Nanobody design against a Brevibacterium DUF47 domain-containing protein

Target: MRLRRTPQDTQLFARCTELAELIQGCNLVLAELSGIPADARQQAGARMQELTDQADAALGAITRQLRENYITPLDRGDFFALADHLREVCYQLESVSFAMTSQVFDELPAGVPEMLAVLSHQSDQTLRMTRRLQGHYDQWDYVETMDRLHLRAISLSQSIADAVPLSRRGLTYTAASMQLASSFTQASASFKDVGRIAAAIALKES

Starting nanobody: QVQLVESGGGLVQPGRSLRLSCAASGYSISLSGVAWYRQAPGKQRELVASISFLGGTDYADSVKGRFTISRDNGKNTVYLQMNSLKPEDTAVYYCNVLSRDYWGQGTQVTVSS

Predicted structure:
């Protein structure tokens, strides 16, 4: 059923999947931040930096393996680009966590749970994509899903921005809310960028 | 200094069970994925099971339903429960911290009549 695989190939894909699992870890921190009091958010957000440090280490392990092996299961540039963009998602989720910890938010703006659900869905599909990647290079369903979810993220971010003047909470609250909305859109866009790399792989391997 | 120590290997008859342990020192595994690999004589090292820091697990098809990976972050240890052992499971078993590429020395498992 599956093509014969080498242990070094399997390890490379397992490390790629670890990056997607770190992305899931980042989403769990965001979910926690949304459910705790404002004065506790900075503490929970600090775990995000540990996750991004691990994402950097995982990219380092992948890069070393690609440099040391002359034969790889995919184009080594595509594999590196995929791993690097997965790591970048972790950094974009860290930016969301930072925006969520603004002291002006006694309560987070309306719409935050819906946006977190979009990011969580993008994360789950990205993990599924990485687990299937060895032997299934043609994942157009993943590419379409990342595009669709990003359009939803844009719409939700616009709804957050539209609601802010109606809150009448002042310029500091307005600025923090706009930064948060922007950080959500950029995080969702980073998942779409992973989808672009998956599309490039599908085109080259077809 | 980081060290991973595998233990729990041995000689067992087919159908029996073993539990392997991988104890880490000098590094906390609480935010790391850990995998078990095995290498049979004359064969390449293969992935057997992995566990993410969130507790998500994955298994090679050849061991699915028979092997269970688990973690105890308080003891800084990962386990591999191996049930219904077959002669094909004979190998040196290694643990690996994926993101840091730390490896243990391995523990021998031999399944033989």
């Amino acid at each position: 059923m599956r093509l014969r695989r080498t242990p070094q190939d399997t390890q490379l894909f397992a490390r790629c999947t670890e990056l997607a699992e770190l992305i899931q870890g980042c989403n769990l921190v965001l979910a926690e931040l949304s459910g705790i009091p404002a004065d506790a958010r900075q503490q929970a957000g600090a775990r995000m930096q540990e996750l991004t440090d691990q994402a950097d280490a995982a990219l380092g392990a992948i890069t070393r393996q690609l440099r040391e092996n002359y034969i790889t299961p995919l184009d080594r540039g595509d594999f590196f680009a995929l791993a690097d963009h997965l790591r970048e998602v972790c950094y974009q989720l860290e930016s969301v966590s930072f925006a969520m910890t603004s002291q002006v938010f006694d309560e987070l703006p309306a719409g935050v749970p819906e946006m977190l659900a979009v990011l969580s869905h993008q994360s789950d599909q990205t993990l599924r994509m990485t687990r299937r990647l060895q032997g299934h290079y043609d994942q157009w369903d993943y590419v379409e899903t990342m595009d669709r979810l990003h359009l939803r993220a844009i719409s939700l971010s616009q709804s957050i921005a539209d609601a802010v003047p109606l809150s009448r909470r002042g310029l500091t609250y307005t600025a923090a809310s706009m930064q948060l909305a922007s950080s959500f859109t950029q995080a969702s866009a980073s998942f779409k960028d992973v989808g672009r790399i998956a599309a490039a792989i599908a085109l080259k391997e077809s | 200094q980081v060290q991973l120590v595998e233990s729990g290997g041995g000689l067992v008859q087919p159908g029996r069970s073993l539990r392997l342990s991988c104890a880490a020192s000098g590094y906390s595994i609480s935010l790391s994925g850990v995998a078990w690999y095995r290498q049979a004589p004359g064969k390449q090292r293969e992935l057997v099971a992995s566990i993410s820091f969130l507790g998500g697990t994955d298994y090679a098809d050849s061991v699915k339903g028979r092997f269970t990976i688990s973690r105890d972050n308080g003891k800084n240890t990962v386990y591999l429960q191996m049930n219904s052992l077959k002669p094909e499971d004979t190998a040196v078993y290694y643990c690996n911290v994926l993101s840091r590429d730390y490896w243990g020395q391995g523990t021998q498992v031999t399944v033989s009549s």

The site was a mostly helical surface that included the target's Arg15, Glu18, Glu21 and Gln54. Residues were numbered sequentially along each chain, without an antibody numbering scheme. All structures and changes in binding came from prediction, and none was measured. Each step modified the parent, meaning the best design up to that point.

Step 1. Variant Y27L was predicted to be affinity-lowering. The nanobody's Tyr27, in CDR1, had hydrogen-bonded to the target's Gln54, which a leucine side chain cannot do. The variant could not be placed reliably, so the missing bond was only a possible cause. Tyr27 stayed.

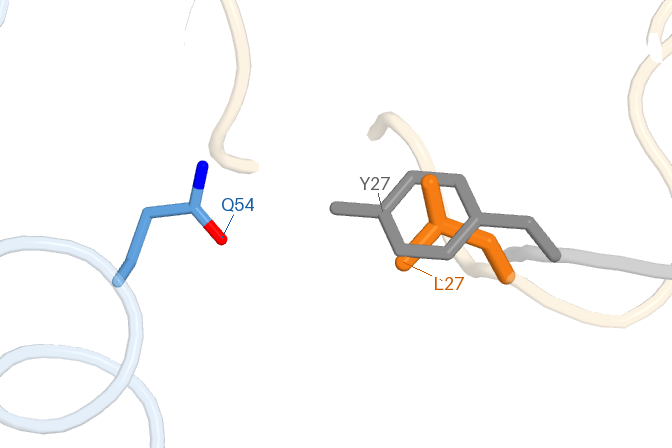
Y27L near Gln54, with the old side chain gray, the new one orange and target residues blue. Only one of the repeated predictions is pictured each time, with dashes for its possible hydrogen bonds; the text goes by what most predictions agree on, which may be fewer bonds.

Step 2. Introducing S32G gave a large decline in predicted binding. Ser32 in CDR1 had only grazed the target's Glu18 and Gln54, too little to explain the drop. Glycine may have loosened the loop, but no dependable pose emerged, and serine was kept.

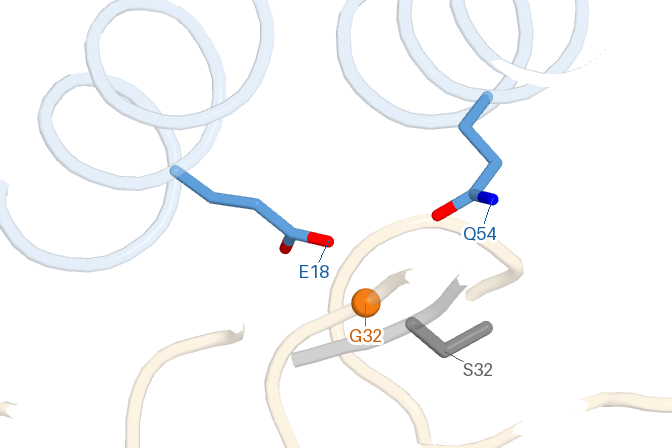
S32G near the target's Glu18 and Gln54.

Step 3. The F53S mutant looked like a large setback in the model. Phe53 in CDR2 had rested against the target's Glu21 and Leu22. Small, polar serine presumably could not cover that surface as the ring had, although its pose was uncertain. Phenylalanine remained.

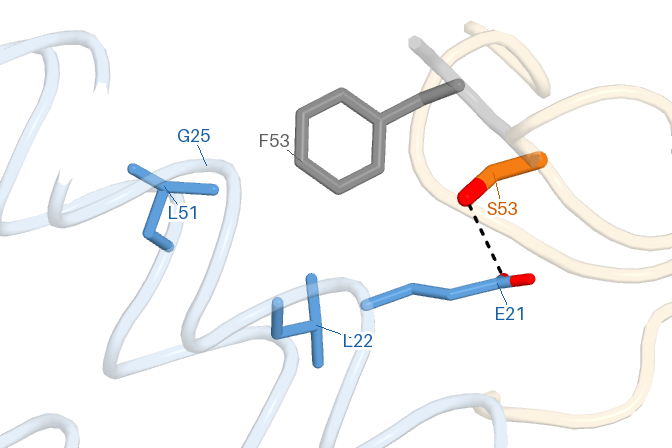
F53S with the target's Glu21, Leu22, Gly25 and Leu51.

Step 4. L31M was expected to leave binding about as it was. Leu31 in CDR1 had packed against the target's Glu50, whereas methionine lay against Leu51 and Gln54. One hydrophobic contact apparently served as well as the other, and the parent stood.

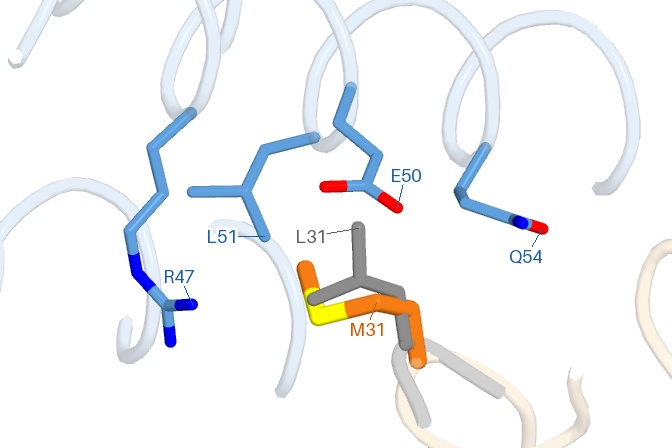
L31M among the target's Arg47, Glu50, Leu51 and Gln54.

Step 5. Carrying S52N+L54V, the modelled complex appeared less stable than the parent. In CDR2, Asn52 kept serine's packing on the target's Glu21 and added a hydrogen bond to it. Leu54 had leaned on Gln24, but the shorter valine merely brushed Leu28. Lost packing may have outweighed the new bond, though neither replacement was tested alone. Both were dropped.

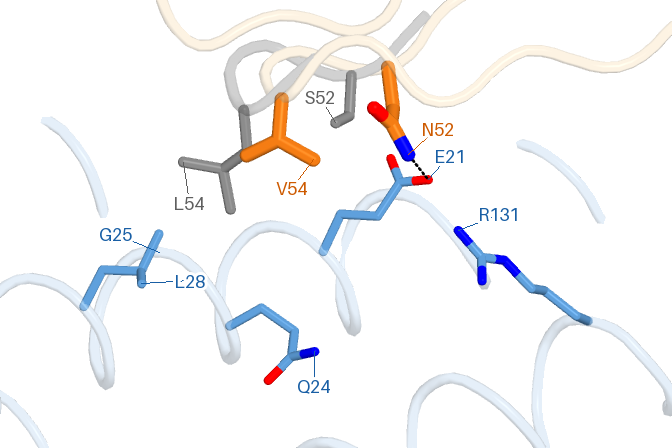
S52N+L54V with the target's Glu21, Gln24 and Leu28.

Step 6. Variant Y27F+S32T was predicted to be strongly affinity-lowering and was discarded. Phenylalanine lacked the hydroxyl that Tyr27 had offered the target's Gln54, while threonine added a methyl group where Ser32 had skimmed Glu18 and Gln54. No trustworthy pose resulted, and the two effects could not be separated.

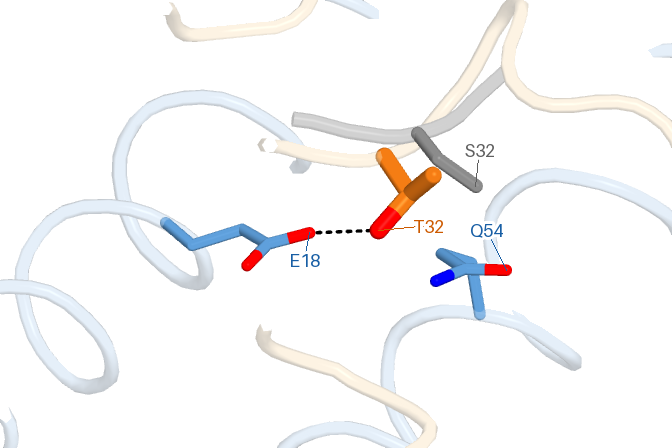
S32T near the target's Glu18 and Gln54.

Step 7. Introducing G33S brought an improvement in predicted binding. Ser33 in CDR1 kept glycine's backbone hydrogen bond to the target's Glu18, packed against that residue and added a hydrogen bond to Glu21. A small hydroxyl donor probably suited these acidic neighbors. In CDR3, Leu98 gained contact with the target's Ala14, while Ser99 lost a bond to Glu18. This variant became the parent.

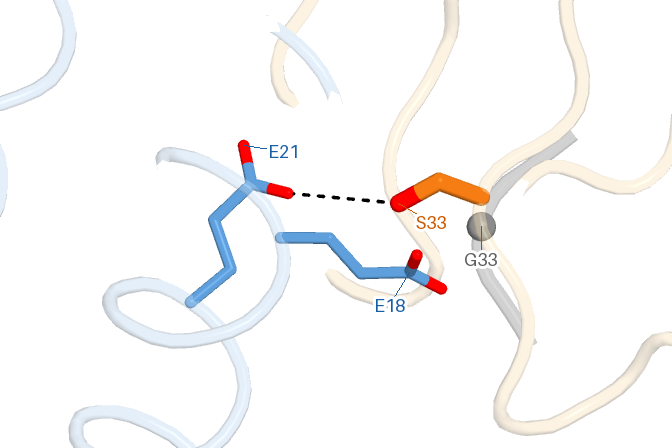
G33S with the target's Glu18 and Glu21.

Step 8. The S99T+R100E mutant looked much worse in the model and was set aside. In CDR3, Ser99 had bonded to the target's Glu18 through its backbone and to Gln54, and threonine still bonded to both. Arg100 had packed against Ala57, which glutamate hardly reached. Negative charge may also have been unwelcome near the target's acidic residues, but neither replacement could be singled out here.

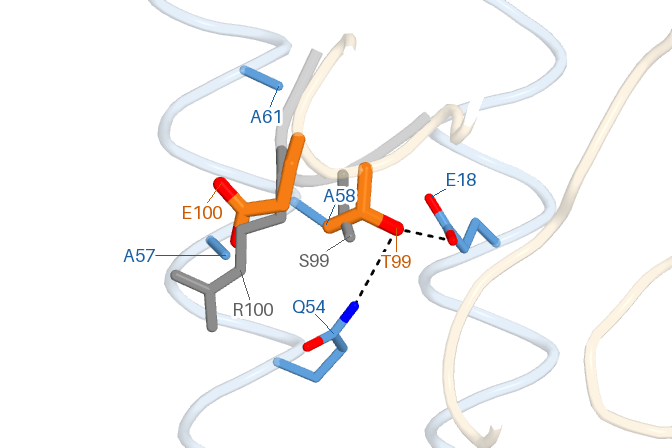
S99T+R100E with the target's Glu18, Gln54, Ala57 and Ala58.

Step 9. L98M was expected to leave binding essentially unchanged. Methionine packed against the target's Ala14 and Arg15 as leucine had, suggesting that either nonpolar chain would serve. Backbone bonds from residue 98 to Arg15 and from Ser33 to Glu18 disappeared, while framework Glu46 met the target's Pro7. The parent was retained.

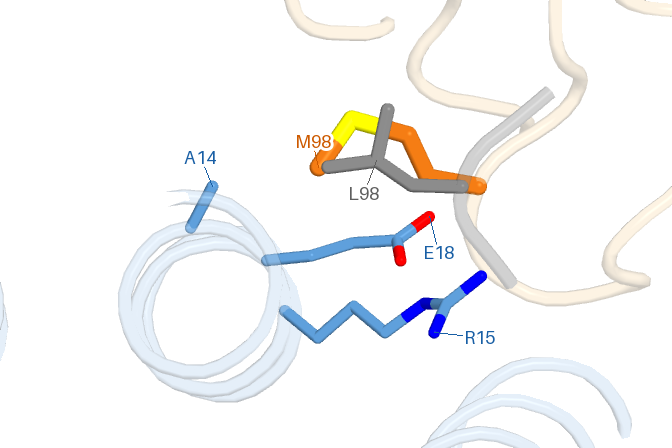
L98M with the target's Ala14, Arg15 and Glu18.

Step 10. Carrying G56N, the modelled complex appeared more stable than the parent. Gly56 in CDR2 had made no lasting contact, whereas asparagine, whose amide can donate to a carboxylate, hydrogen-bonded to the target's Glu21. Ser52 also bonded to Glu21 as Ser33 let go of it, and Ser99 regained its bond to Glu18. This richer network probably helped, and G56N was carried forward.

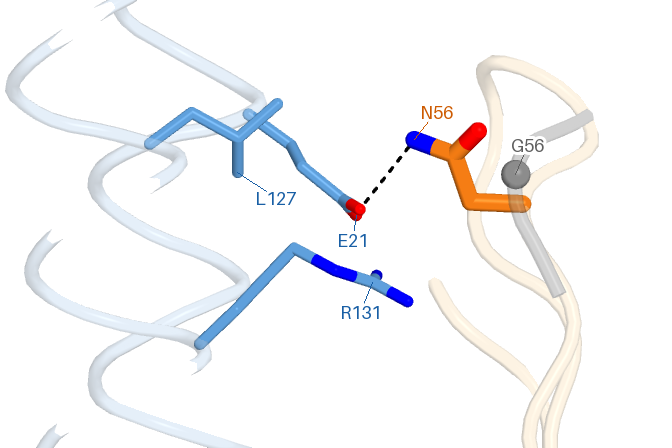
G56N with the target's Glu21, Leu127 and Arg131.

Step 11. Variant S32Y was predicted to be sharply affinity-lowering. In this parent Ser32 hydrogen-bonded to the target's Gln54, which tyrosine scarcely touched. Ser33 and Ser99 each lost a bond to Glu18, and Leu98 lost its packing against Arg15. Taken with the glycine result, this suggested that serine's particular size and shape supported the surrounding contacts. It stayed.

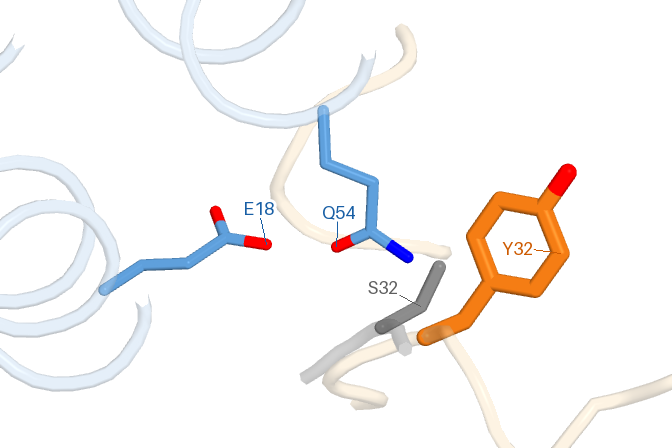
S32Y near the target's Glu18 and Gln54.

Step 12. Introducing L98I+R100Y produced a large improvement in predicted binding. Ile98 packed against the target's Arg15 and Glu18, giving up leucine's Ala14 contact and backbone bond to Arg15. Arg100 had bonded to Gln54 and touched Ala57, whereas the tyrosine packed against both. Between the replacements, Ser99 gained packing on Gln54 and a backbone-to-backbone bond with Ala58. In CDR1, Ser32 released Gln54, and Ser33 traded its packing and backbone bond at Glu18 for a side-chain bond. CDR3 may have seated more snugly, but the credit belonged to the pair, which entered the parent together.

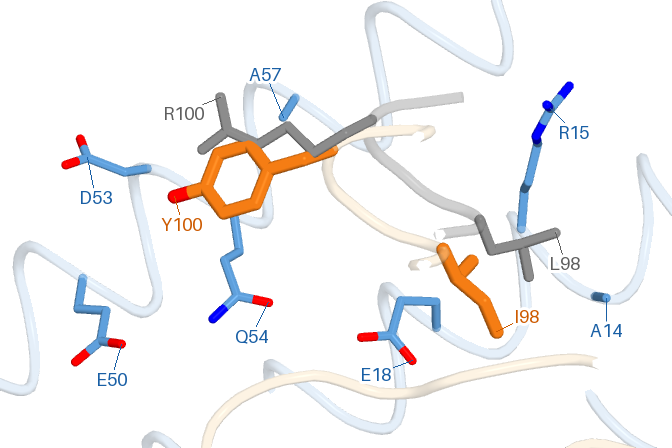
L98I+R100Y with the target's Arg15, Glu18, Gln54 and Ala57.

Step 13. The S99W mutant looked like a severe setback in the model. Ser99 had linked the target's Glu18, Gln54 and Ala58 through hydrogen bonds. A bulky indole probably could not fit there, though the variant gave no convincing pose to confirm it. Serine was kept.

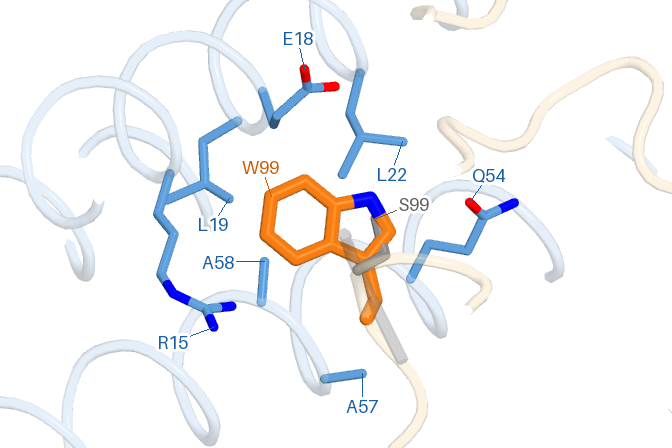
S99W among the target's Glu18, Gln54 and Ala58.

Step 14. D101W was expected to weaken binding greatly. Asp101 in CDR3 had formed salt bridges with the target's Arg15 and Arg64 and packed against Ala61. Tryptophan removed the complementary charge and added bulk, either of which could explain the result. Its placement was unresolved, and aspartate remained.

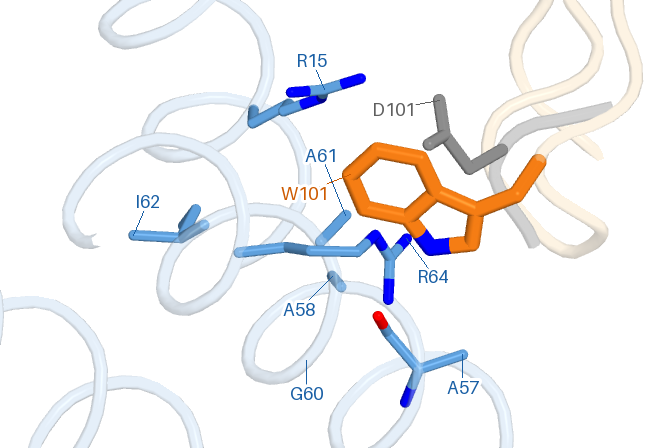
D101W laid onto the parent's pose, with the target's Arg15, Ala61 and Arg64.

Step 15. Carrying S99T, the modelled complex appeared far less stable than the parent. Threonine kept the hydrogen bonds to the target's Glu18 and Gln54 and touched Ala57, but lost serine's Gln54 packing and backbone bond with Ala58. CDR1 contacts rearranged, and framework Tyr37 and Glu46 parted from the target's Gln11 and Pro7. Even an extra methyl group seemed too much here, which may also have contributed in step 8. The replacement was not kept.

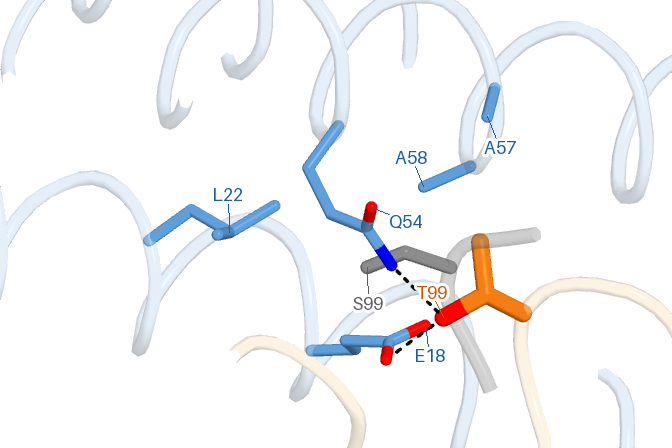
S99T with the target's Glu18, Gln54, Ala57 and Ala58.

The best design came from step 12 and carried G33S+G56N+L98I+R100Y. It was predicted to bind far better than the starting nanobody, with a confidently modelled interface.

Final nanobody: QVQLVESGGGLVQPGRSLRLSCAASGYSISLSSVAWYRQAPGKQRELVASISFLGNTDYADSVKGRFTISRDNGKNTVYLQMNSLKPEDTAVYYCNVISYDYWGQGTQVTVSS

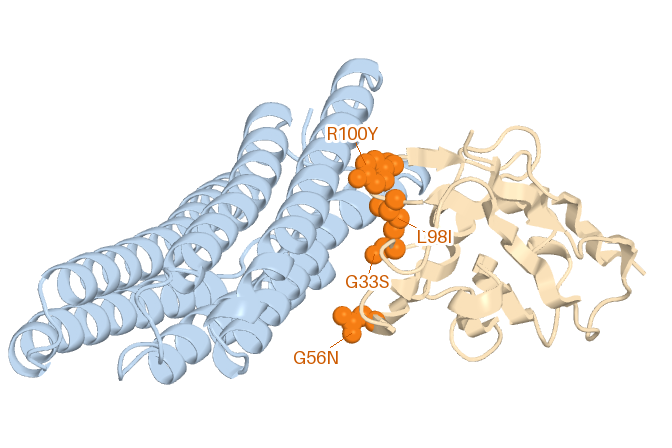
The final complex, with the target pale blue, the nanobody pale orange and side chains that differ from the start as orange spheres.

Overall, the predictions favored compact hydrogen-bond donors facing the target's glutamates: Ser33 and Ser99 at Glu18, and Ser52 and Asn56 at Glu21. They also favored an acidic Asp101 between the target's Arg15 and Arg64. Larger side chains supplied packing, with Phe53 against Leu22 and its neighbors, Leu54 along Gln24 to Leu28, and the jointly introduced Ile98 and Tyr100 against Arg15 and Ala57, respectively. The nanobody's framework extended the interface over the target's Pro7 to Gln11.

Methionine was tolerated at nanobody positions 31 and 98 without predicted gain. The predictions argued against enlarging Ser99, shrinking Phe53 to serine or putting tryptophan in place of Asp101. They also favored leaving Tyr27 and Ser32 alone, even though neither made a steady contact in the final complex.